# Design review: a nanobody against a RelE/ParE family toxin

The target was a type II toxin-antitoxin system RelE/ParE family toxin from Methanomicrobiaceae.

Target sequence: MTYSLLATKRFRKELSLLDDATKKRVKEALAGLIEDPFTSRPNVDIKQLKNMTPKKYRLRVGDYRIFFYIGNNEIKLLKIADRKTAYKR

Starting nanobody, numbered sequentially along the chain: QVQLQESGGGLVQPGGSLRLSCAASGSLSNFIQMGWYRQAPGKQRELVAAISSRGGTLYADSVKGRFTISRDNAKNTVYLQMNSLKPEDTAVYYCTAIARADLEQYWGQGTQVTVSS

In silico complex, binder last:
């Protein structure tokens, strides 16, 4: 089972700003995420954010958080933030 | 530069079969996901099937049980086996891939599939 993946313009820009080692970790985590975006597991650390409409999720990769929505067979990647700024805006 | 080349389209009678091929310019490990979309005249492009680098698959409801996506890493090629074809399957079929390097979606030029009685 896989989910189709949609990366926003914002997400792609933020990804481009990461160092190469972090980019590699993010891309590997995303390869796992698209198989099952619901089950938190080793190397695919998922949490649903409370009190969000529509439901929003985050994938943790080291010091970074990737925020996404899950739609009908689709994952929409919204942004990447470090842990200092992840929950501000 | 990502290049995707489709082949295998054509004219077929209802109930017939076709196999589409999508040859990539490099290793399939360069992609987190590959797949097929189709577009009929006057309609929006729609997902048909996808396959992940780890072998997970996704099918549109309209093709489940009739179409099978697969890949051959040695040939850098993804296949769409289309069985029990219906006139409603008539469309241009586009190969697509999401590159691991930049998460951009790349497209082939398309191959015509026509199912006509």
């Amino acid at each position: 089972m896989t989910y189709s993946l949609l990366a926003t313009k914002r997400f792609r820009k933020e990804l481009s700003l990461l160092d190469d080692a972090t980019k590699k970790r993010v891309k590997e985590a995303l390869a796992g995420l698209i198989e099952d975006p619901f089950t938190s597991r080793p190397n695919v650390d998922i949490k649903q954010l409370k009190n969000m409409t529509p439901k929003k999720y985050r994938l943790r990769v080291g010091d970074y958080r990737i925020f996404f929505y899950i739609g009908n067979n689709e994952i929409k990647l919204l942004k990447i933030a470090d842990r200092k700024t992840a929950y501000k805006r | 530069q990502v290049q995707l080349q489709e082949s295998g389209g054509g004219l077929v009678q209802p109930g017939g079969s076709l196999r589409l091929s999508c040859a990539a310019s490099g290793s399939l490990s360069n992609f987190i996901q590959m797949g097929w979309y189709r577009q009929a005249p006057g309609k929006q492009r729609e997902l048909v099937a996808a396959i992940s680098s780890r072998g997970g698959t996704l099918y549109a409801d309209s093709v489940k049980g009739r179409f099978t996506i697969s890949r051959d890493n040695a040939k850098n090629t993804v296949y769409l086996q289309m069985n029990s074809l219906k006139p409603e399957d008539t469309a241009v079929y586009y190969c697509t891939a999401i590159a691991r390097a930049d998460l951009e979606q790349y497209w082939g030029q398309g191959t015509q599939v026509t199912v006509s009685s």

Every structure described here was a computed model of the complex, and every outcome was a prediction rather than a measurement.

## CDR3 near target Arg12

Round 1 changed the binder's aspartate 102 to threonine in CDR3, where the aspartate had only grazed target Arg12. The design scored far above the starting nanobody and became the template, the design on which further swaps were made.

Thr102 itself only brushed target Arg12 and Leu15. Elsewhere, binder Ile32 gained packing against target Leu30, while binder Tyr37 and Leu58 engaged target Ser4. The salt bridges from binder Arg100 to target Glu28 and from binder Glu104 to target Arg12 disappeared. Threonine's branched side chain may have favored a loop shape that seated the whole binder better.

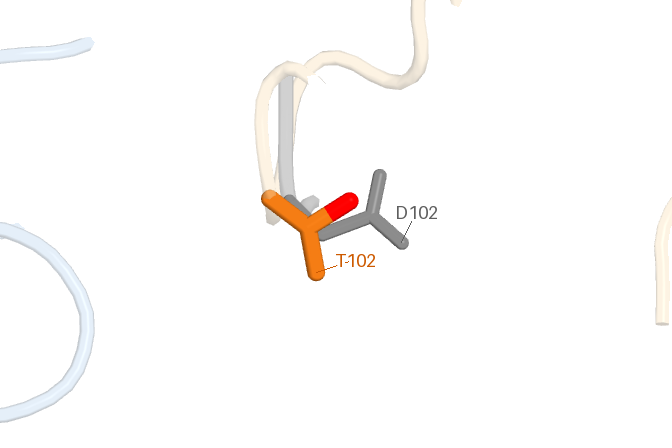
Aspartate 102 to threonine, with the old side chain gray and the new one orange; target residues, blue in close-ups, were too distant to be drawn here. These views use one predicted model apiece and draw its polar contacts as dashes; the text follows the consensus of the predictions, so the two can differ.

## CDR1 and CDR2 at the target's N-terminus and nearby helix

Round 2 swapped glycine 56 to tyrosine in CDR2. The glycine had lain at the fringe of target Met1, Thr2 and Glu35. This design ranked far lower than the template. It yielded no reliable binding arrangement, so its contacts could not be read. Possibly the loop needed glycine's backbone freedom or lacked room for a ring.

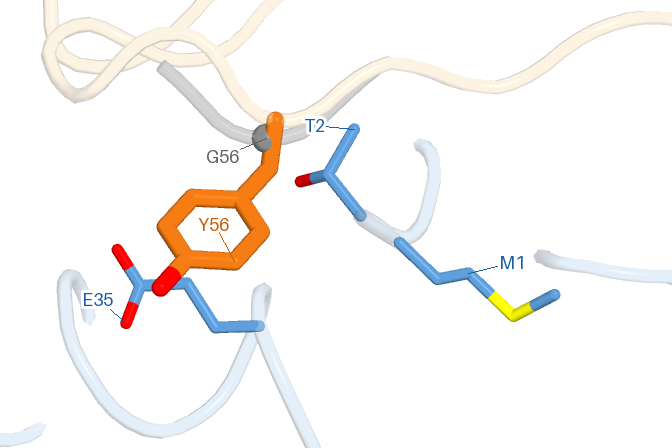
Glycine 56 to tyrosine, with target Met1, Thr2 and Glu35.

In CDR1, round 3 changed isoleucine 32 to threonine. The isoleucine had nestled between Leu5 on a target strand and Leu30, Ala31 and Ile34 on a target helix. The swap scored far below the template. Threonine kept only faint contact with target Leu5 and Ile34, and binder Gln33 lost its hydrogen bond to target Thr2. A smaller, more polar residue probably left this hydrophobic patch underfilled.

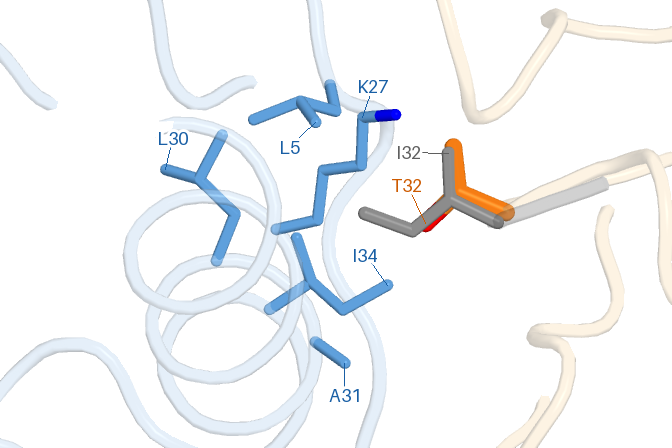
Isoleucine 32 to threonine, among target Leu5, Leu30, Ala31 and Ile34.

The neighboring binder residue had hydrogen-bonded to target Thr2 and to the backbone of target Tyr3 and Leu5. Round 4 changed it, glutamine 33 to glutamate, and the result ranked much lower. The binder could no longer be placed with confidence. Glutamine's amide both donates and accepts hydrogen bonds, whereas charged glutamate only accepts them, which likely made it a poor partner for the target backbone.

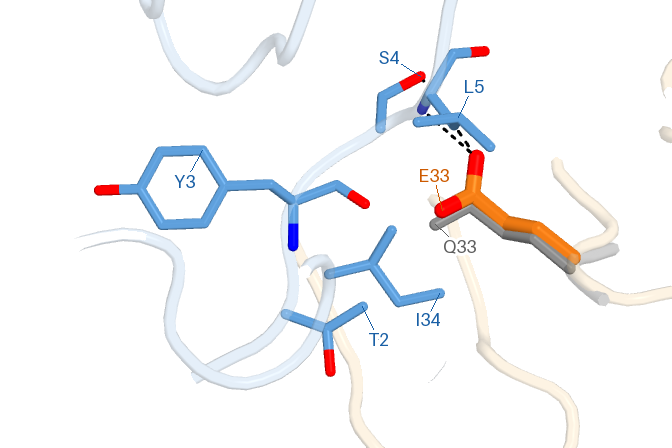
Glutamine 33 to glutamate, beside target Thr2, Tyr3, Ser4 and Leu5.

Round 5 took serine 52 to glycine in CDR2, removing a side chain that had rested against target Thr2 and hydrogen-bonded to target Glu35. The design fell far below the template. Glycine made only marginal contact with target Thr2 and Ile34, and binder Ile32 lost its packing against that isoleucine. The serine hydroxyl probably helped tether CDR2 to the helix.

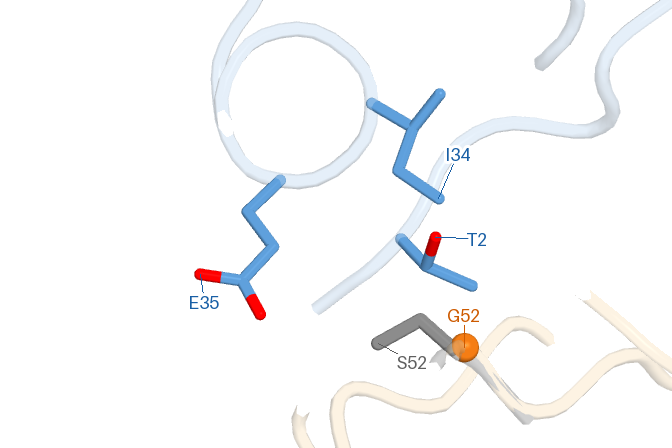
Serine 52 to glycine, with target Thr2, Ile34 and Glu35.

Round 6 swapped isoleucine 32 to valine, at the CDR1 contact with target Leu5, Leu30, Ala31 and Ile34. It ranked far lower than the template, and no dependable complex emerged. Valine is also hydrophobic and branched but has one carbon fewer, which suggested that this patch required a close fit as well as a nonpolar partner.

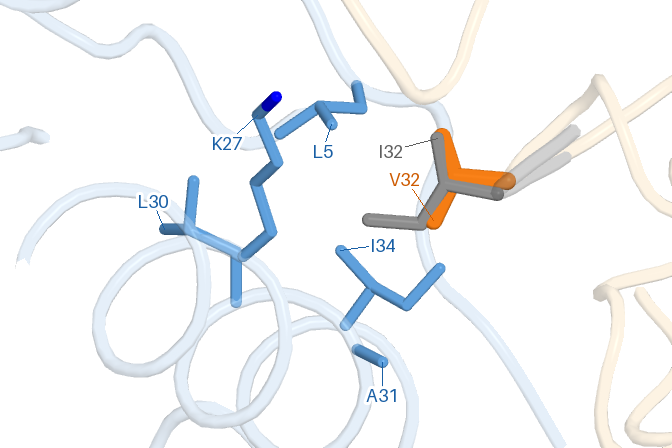
Isoleucine 32 to valine, among target Leu5, Leu30, Ala31 and Ile34.

## The CDR3 loop and the CDR2 edge

In round 7 the swap was leucine 103 to isoleucine. This CDR3 leucine had lain against target Ala7 and the helical target residues Phe11, Arg12 and Leu15. The variant scored far below the template, with its placement on the target uncertain. Because the two residues are isomers, shape was the likely cause: branching next to the backbone may have disturbed the loop or its packing.

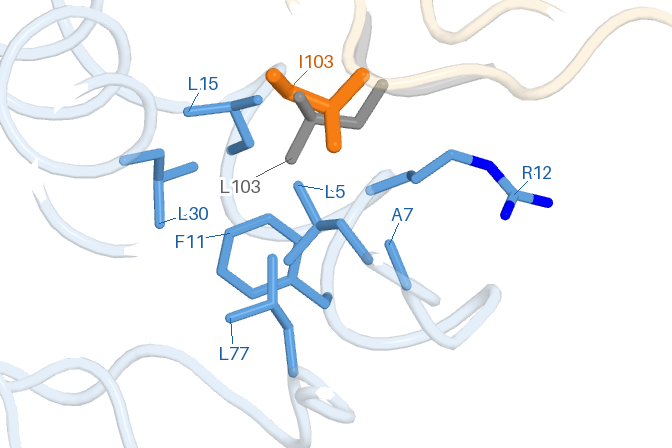
Leucine 103 to isoleucine, with target residues including Ala7, Phe11, Arg12 and Leu15.

Round 8 changed leucine 58 to asparagine in CDR2, where the leucine had covered target Thr2, Tyr3, Ser4 and Asn73. The design ranked lower. Asparagine still lay against target Thr2 and Asn73 and added a hydrogen bond to the Thr2 backbone, but packing with target Tyr3 and Ser4 was gone, as was the bond from binder Tyr37 to that serine. The new hydrogen bond apparently did not repay the lost coverage.

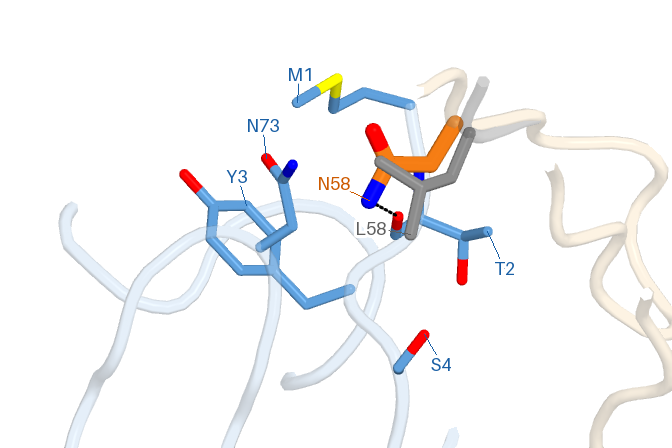
Leucine 58 to asparagine, beside target Thr2, Tyr3, Ser4 and Asn73.

Alanine 101 to proline, in round 9, altered a CDR3 residue that had only skimmed target Leu15 and Lys27. The result scored far below the template and gave no trustworthy binding geometry. Proline restricts the backbone and removes its amide hydrogen, so it may have prevented the loop shape that presented binder Leu103.

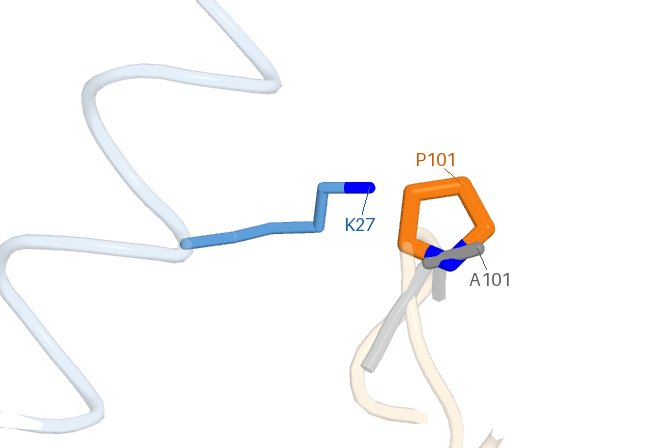
Alanine 101 to proline, near target Lys27.

Round 10 swapped threonine 102 to alanine, at the CDR3 position in light contact with target Arg12 and Leu15. This ranked far lower than the template. Alanine grazed target Arg12 and Lys27, and the backbone of binder Arg100 gained a hydrogen bond to that lysine, but binder Leu103 lost its packing against target Arg12. Threonine therefore seemed to offer more than the absence of aspartate's charge, perhaps support for the loop.

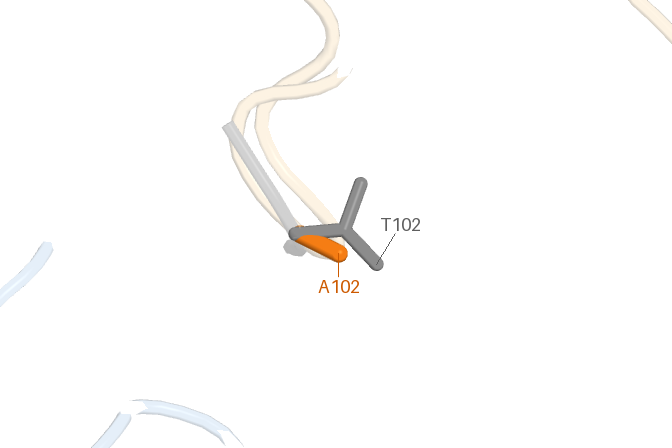
Threonine 102 to alanine, with no target residue near enough to be drawn.

Round 11 changed leucine 103 to tyrosine, at the CDR3 contact with target Ala7, Phe11, Arg12 and Leu15. The design scored far below the template, and the modeled complex was too uncertain to interpret. A long, flat ring with a polar tip probably could not fit the surface that accommodated leucine.

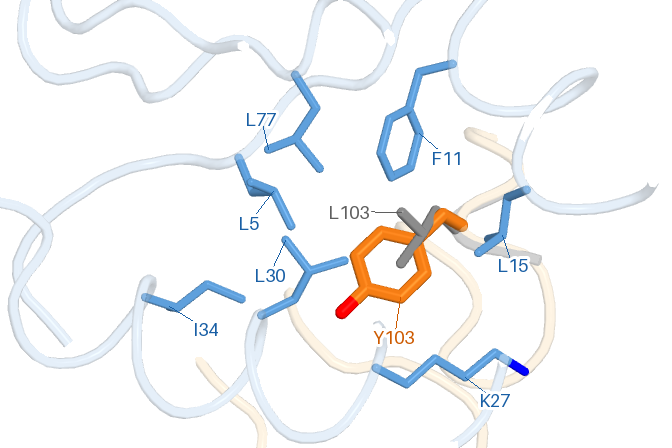
Leucine 103 to tyrosine, with target residues including Phe11, Leu15, Lys27 and Leu30.

In round 12, arginine 100 to leucine replaced a CDR3 side chain that had made only glancing contact with target Lys27 and Ala31. The swap ranked higher and was carried into the template. Leucine settled against target Lys27, with no other contact changes noted. Removing a positive charge beside the lysine likely helped, and packing along its hydrocarbon stem may have added to the gain.

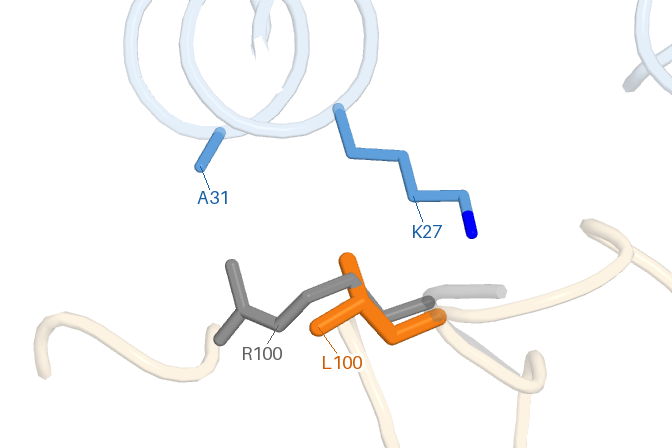
Arginine 100 to leucine, with target Lys27 and Ala31.

## Around target Thr2, Leu5 and the Lys27 helix

Round 13 changed serine 52 to threonine in CDR2. The serine had sat against target Thr2 while hydrogen-bonding to target Glu35. The variant ranked far lower than the updated template. Threonine kept that bond and pressed against target Ile34 and Glu35, but target Thr2 lost both its hydrogen bond with binder Gln33 and its backbone pairing with binder Thr57. The extra methyl group seemed to shift the binder away from the target's N-terminus.

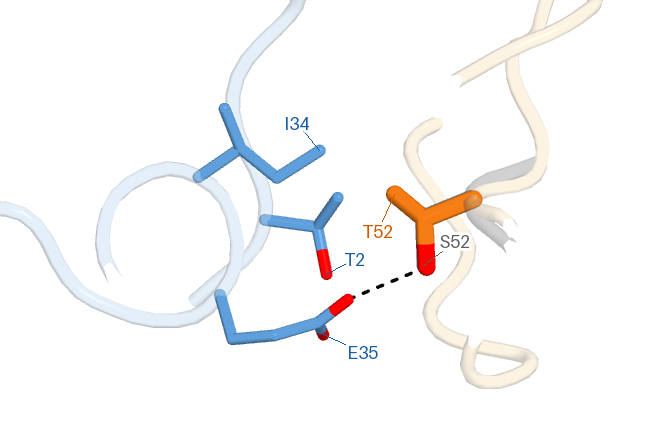
Serine 52 to threonine, with target Thr2, Ile34 and Glu35.

Round 14 swapped isoleucine 32 to tryptophan in CDR1, within the patch formed by target Leu5, Leu30, Ala31 and Ile34. It scored far below the template. The ring reached target Lys27 at the expense of target Ile34. New hydrogen bonds joined binder Gln33, Tyr37 and the Leu100 backbone to target Ser4, Glu74 and Lys27, respectively. However, binder Gln33 lost its bond to target Thr2, and binder Ser52 let go of target Thr2 and Glu35. The added bulk probably levered the binder out of its preferred seat.

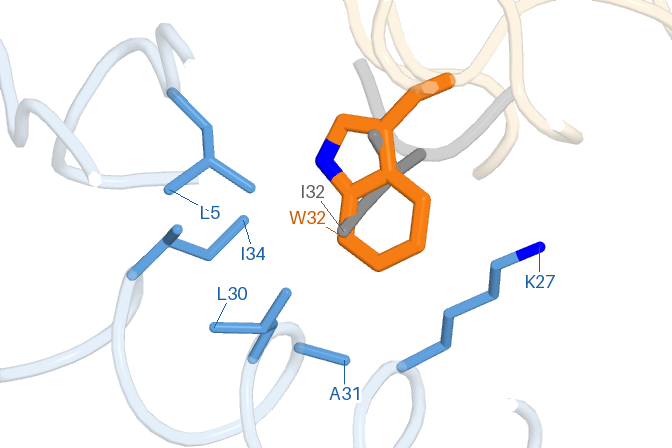
Isoleucine 32 to tryptophan, among target Leu5, Lys27, Leu30, Ala31 and Ile34.

Alanine 50 to asparagine came in round 15, at a CDR2 position just within reach of target Thr2. The design ranked about level with the template, which kept its alanine. Asparagine formed a hydrogen bond to target Ser4 while binder Gln33 lost its bond to target Thr2, and the gain and loss may have roughly canceled.

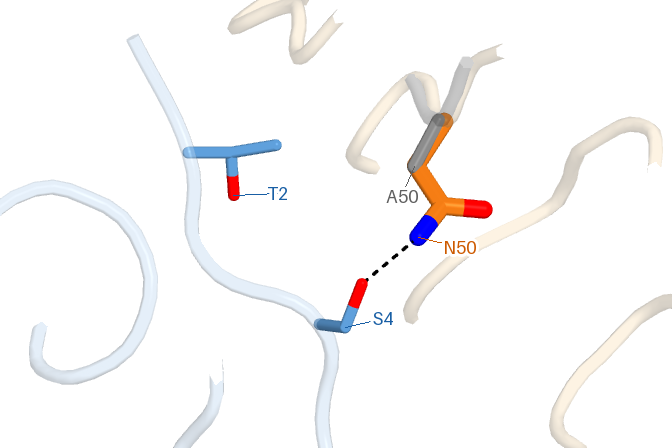
Alanine 50 to asparagine, beside target Thr2 and Ser4.

Round 16 changed isoleucine 98 to leucine in CDR3, where the isoleucine had leaned on target Leu5. This scored below the template. Leucine kept the contact and binder Leu103 reached target Leu30, but binder Ile32 lost its packing against target Leu5. Moving the branch point likely disturbed how binder positions 98 and 32 shared that side chain.

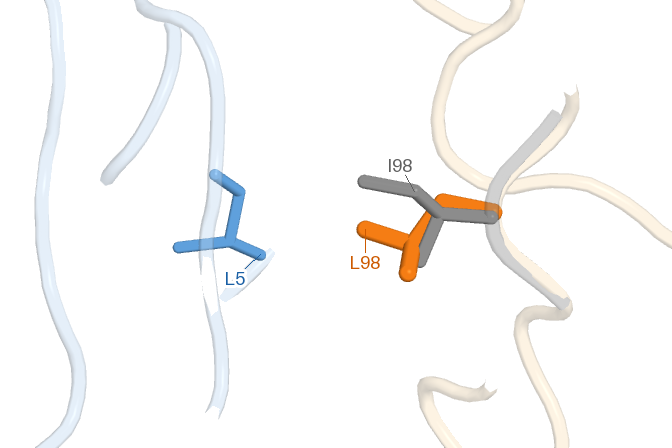
Isoleucine 98 to leucine, against target Leu5.

In round 17, leucine 58 to aspartate altered the CDR2 residue spanning target Thr2, Tyr3, Ser4 and Asn73. The design ranked lower. Aspartate retained packing only with target Thr2, and the salt bridge between binder Arg54 and target Glu28 was lost. As with asparagine, a polar side chain appeared to cover this surface less well than leucine.

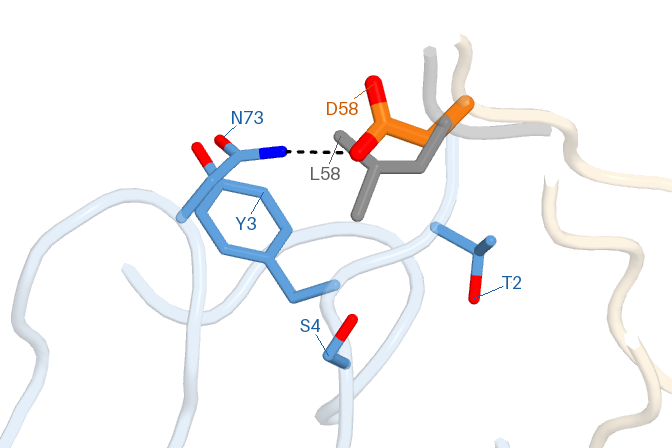
Leucine 58 to aspartate, beside target Thr2, Tyr3, Ser4 and Asn73.

Round 18 swapped leucine 100 to aspartate in CDR3, where the leucine had rested against target Lys27. The result scored above the template and replaced it. Aspartate preserved the packing and added a salt bridge to the lysine, while binder Leu103 gained contact with target Leu30. The progression from positive to neutral to negative at binder position 100 pointed to charge complementarity as the likely reason.

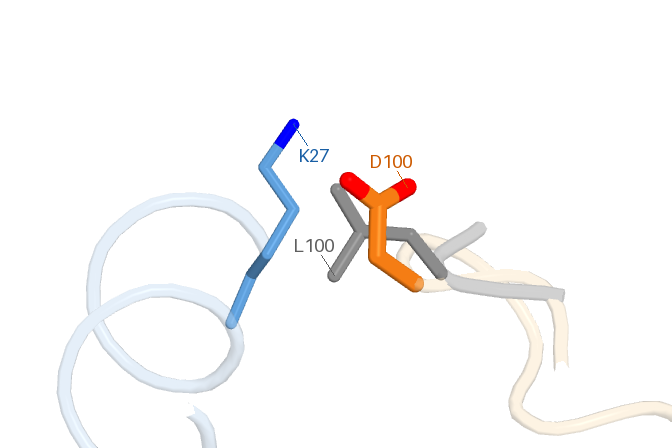
Leucine 100 to aspartate, with target Lys27.

## The interface as a whole

The best design came from round 18 and differed from the start by aspartate 102 to threonine and arginine 100 to aspartate. It ranked far higher than the starting nanobody, and its interface was predicted with confidence.

Final sequence: QVQLQESGGGLVQPGGSLRLSCAASGSLSNFIQMGWYRQAPGKQRELVAAISSRGGTLYADSVKGRFTISRDNAKNTVYLQMNSLKPEDTAVYYCTAIADATLEQYWGQGTQVTVSS

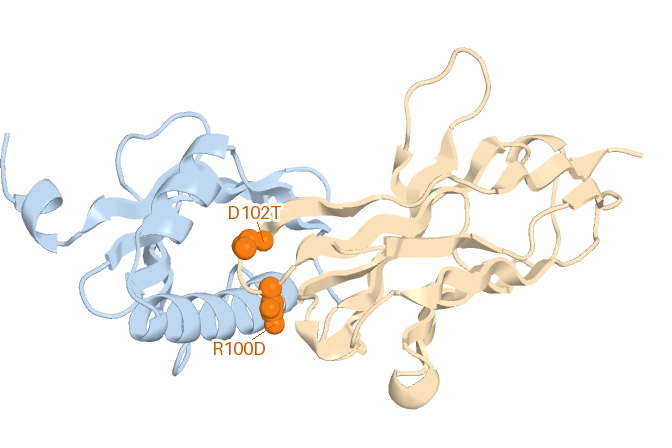
The final complex, with the target pale blue, the binder pale orange and the side chains that differ from the start as orange spheres.

The predictions favored closely fitted aliphatic side chains on the binder: Ile32 against target Leu5, Leu30, Ala31 and Ile34, and Leu103 against target Ala7, Phe11, Arg12, Leu15 and Leu30. Every replacement tried at these positions ranked far lower, even conservative ones. Binder Ile98 and Leu58 supplied further packing, and replacing them carried a smaller but clear cost.

At the target's N-terminus, the models favored a precise polar network. It needed the amide of binder Gln33, the backbone of binder Thr57 paired with target Thr2, and a small hydroxyl residue, binder Ser52, reaching target Glu35. In CDR3, they favored a negative charge at position 100 facing target Lys27, and threonine at 102 despite its scant direct contact.

The predictions argued against large rings at binder positions 32, 56 and 103, proline at 101, a negative charge at 33, 58 or 102, and a positive charge at 100. They also disfavored new hydrogen bonds gained at the expense of the existing close packing.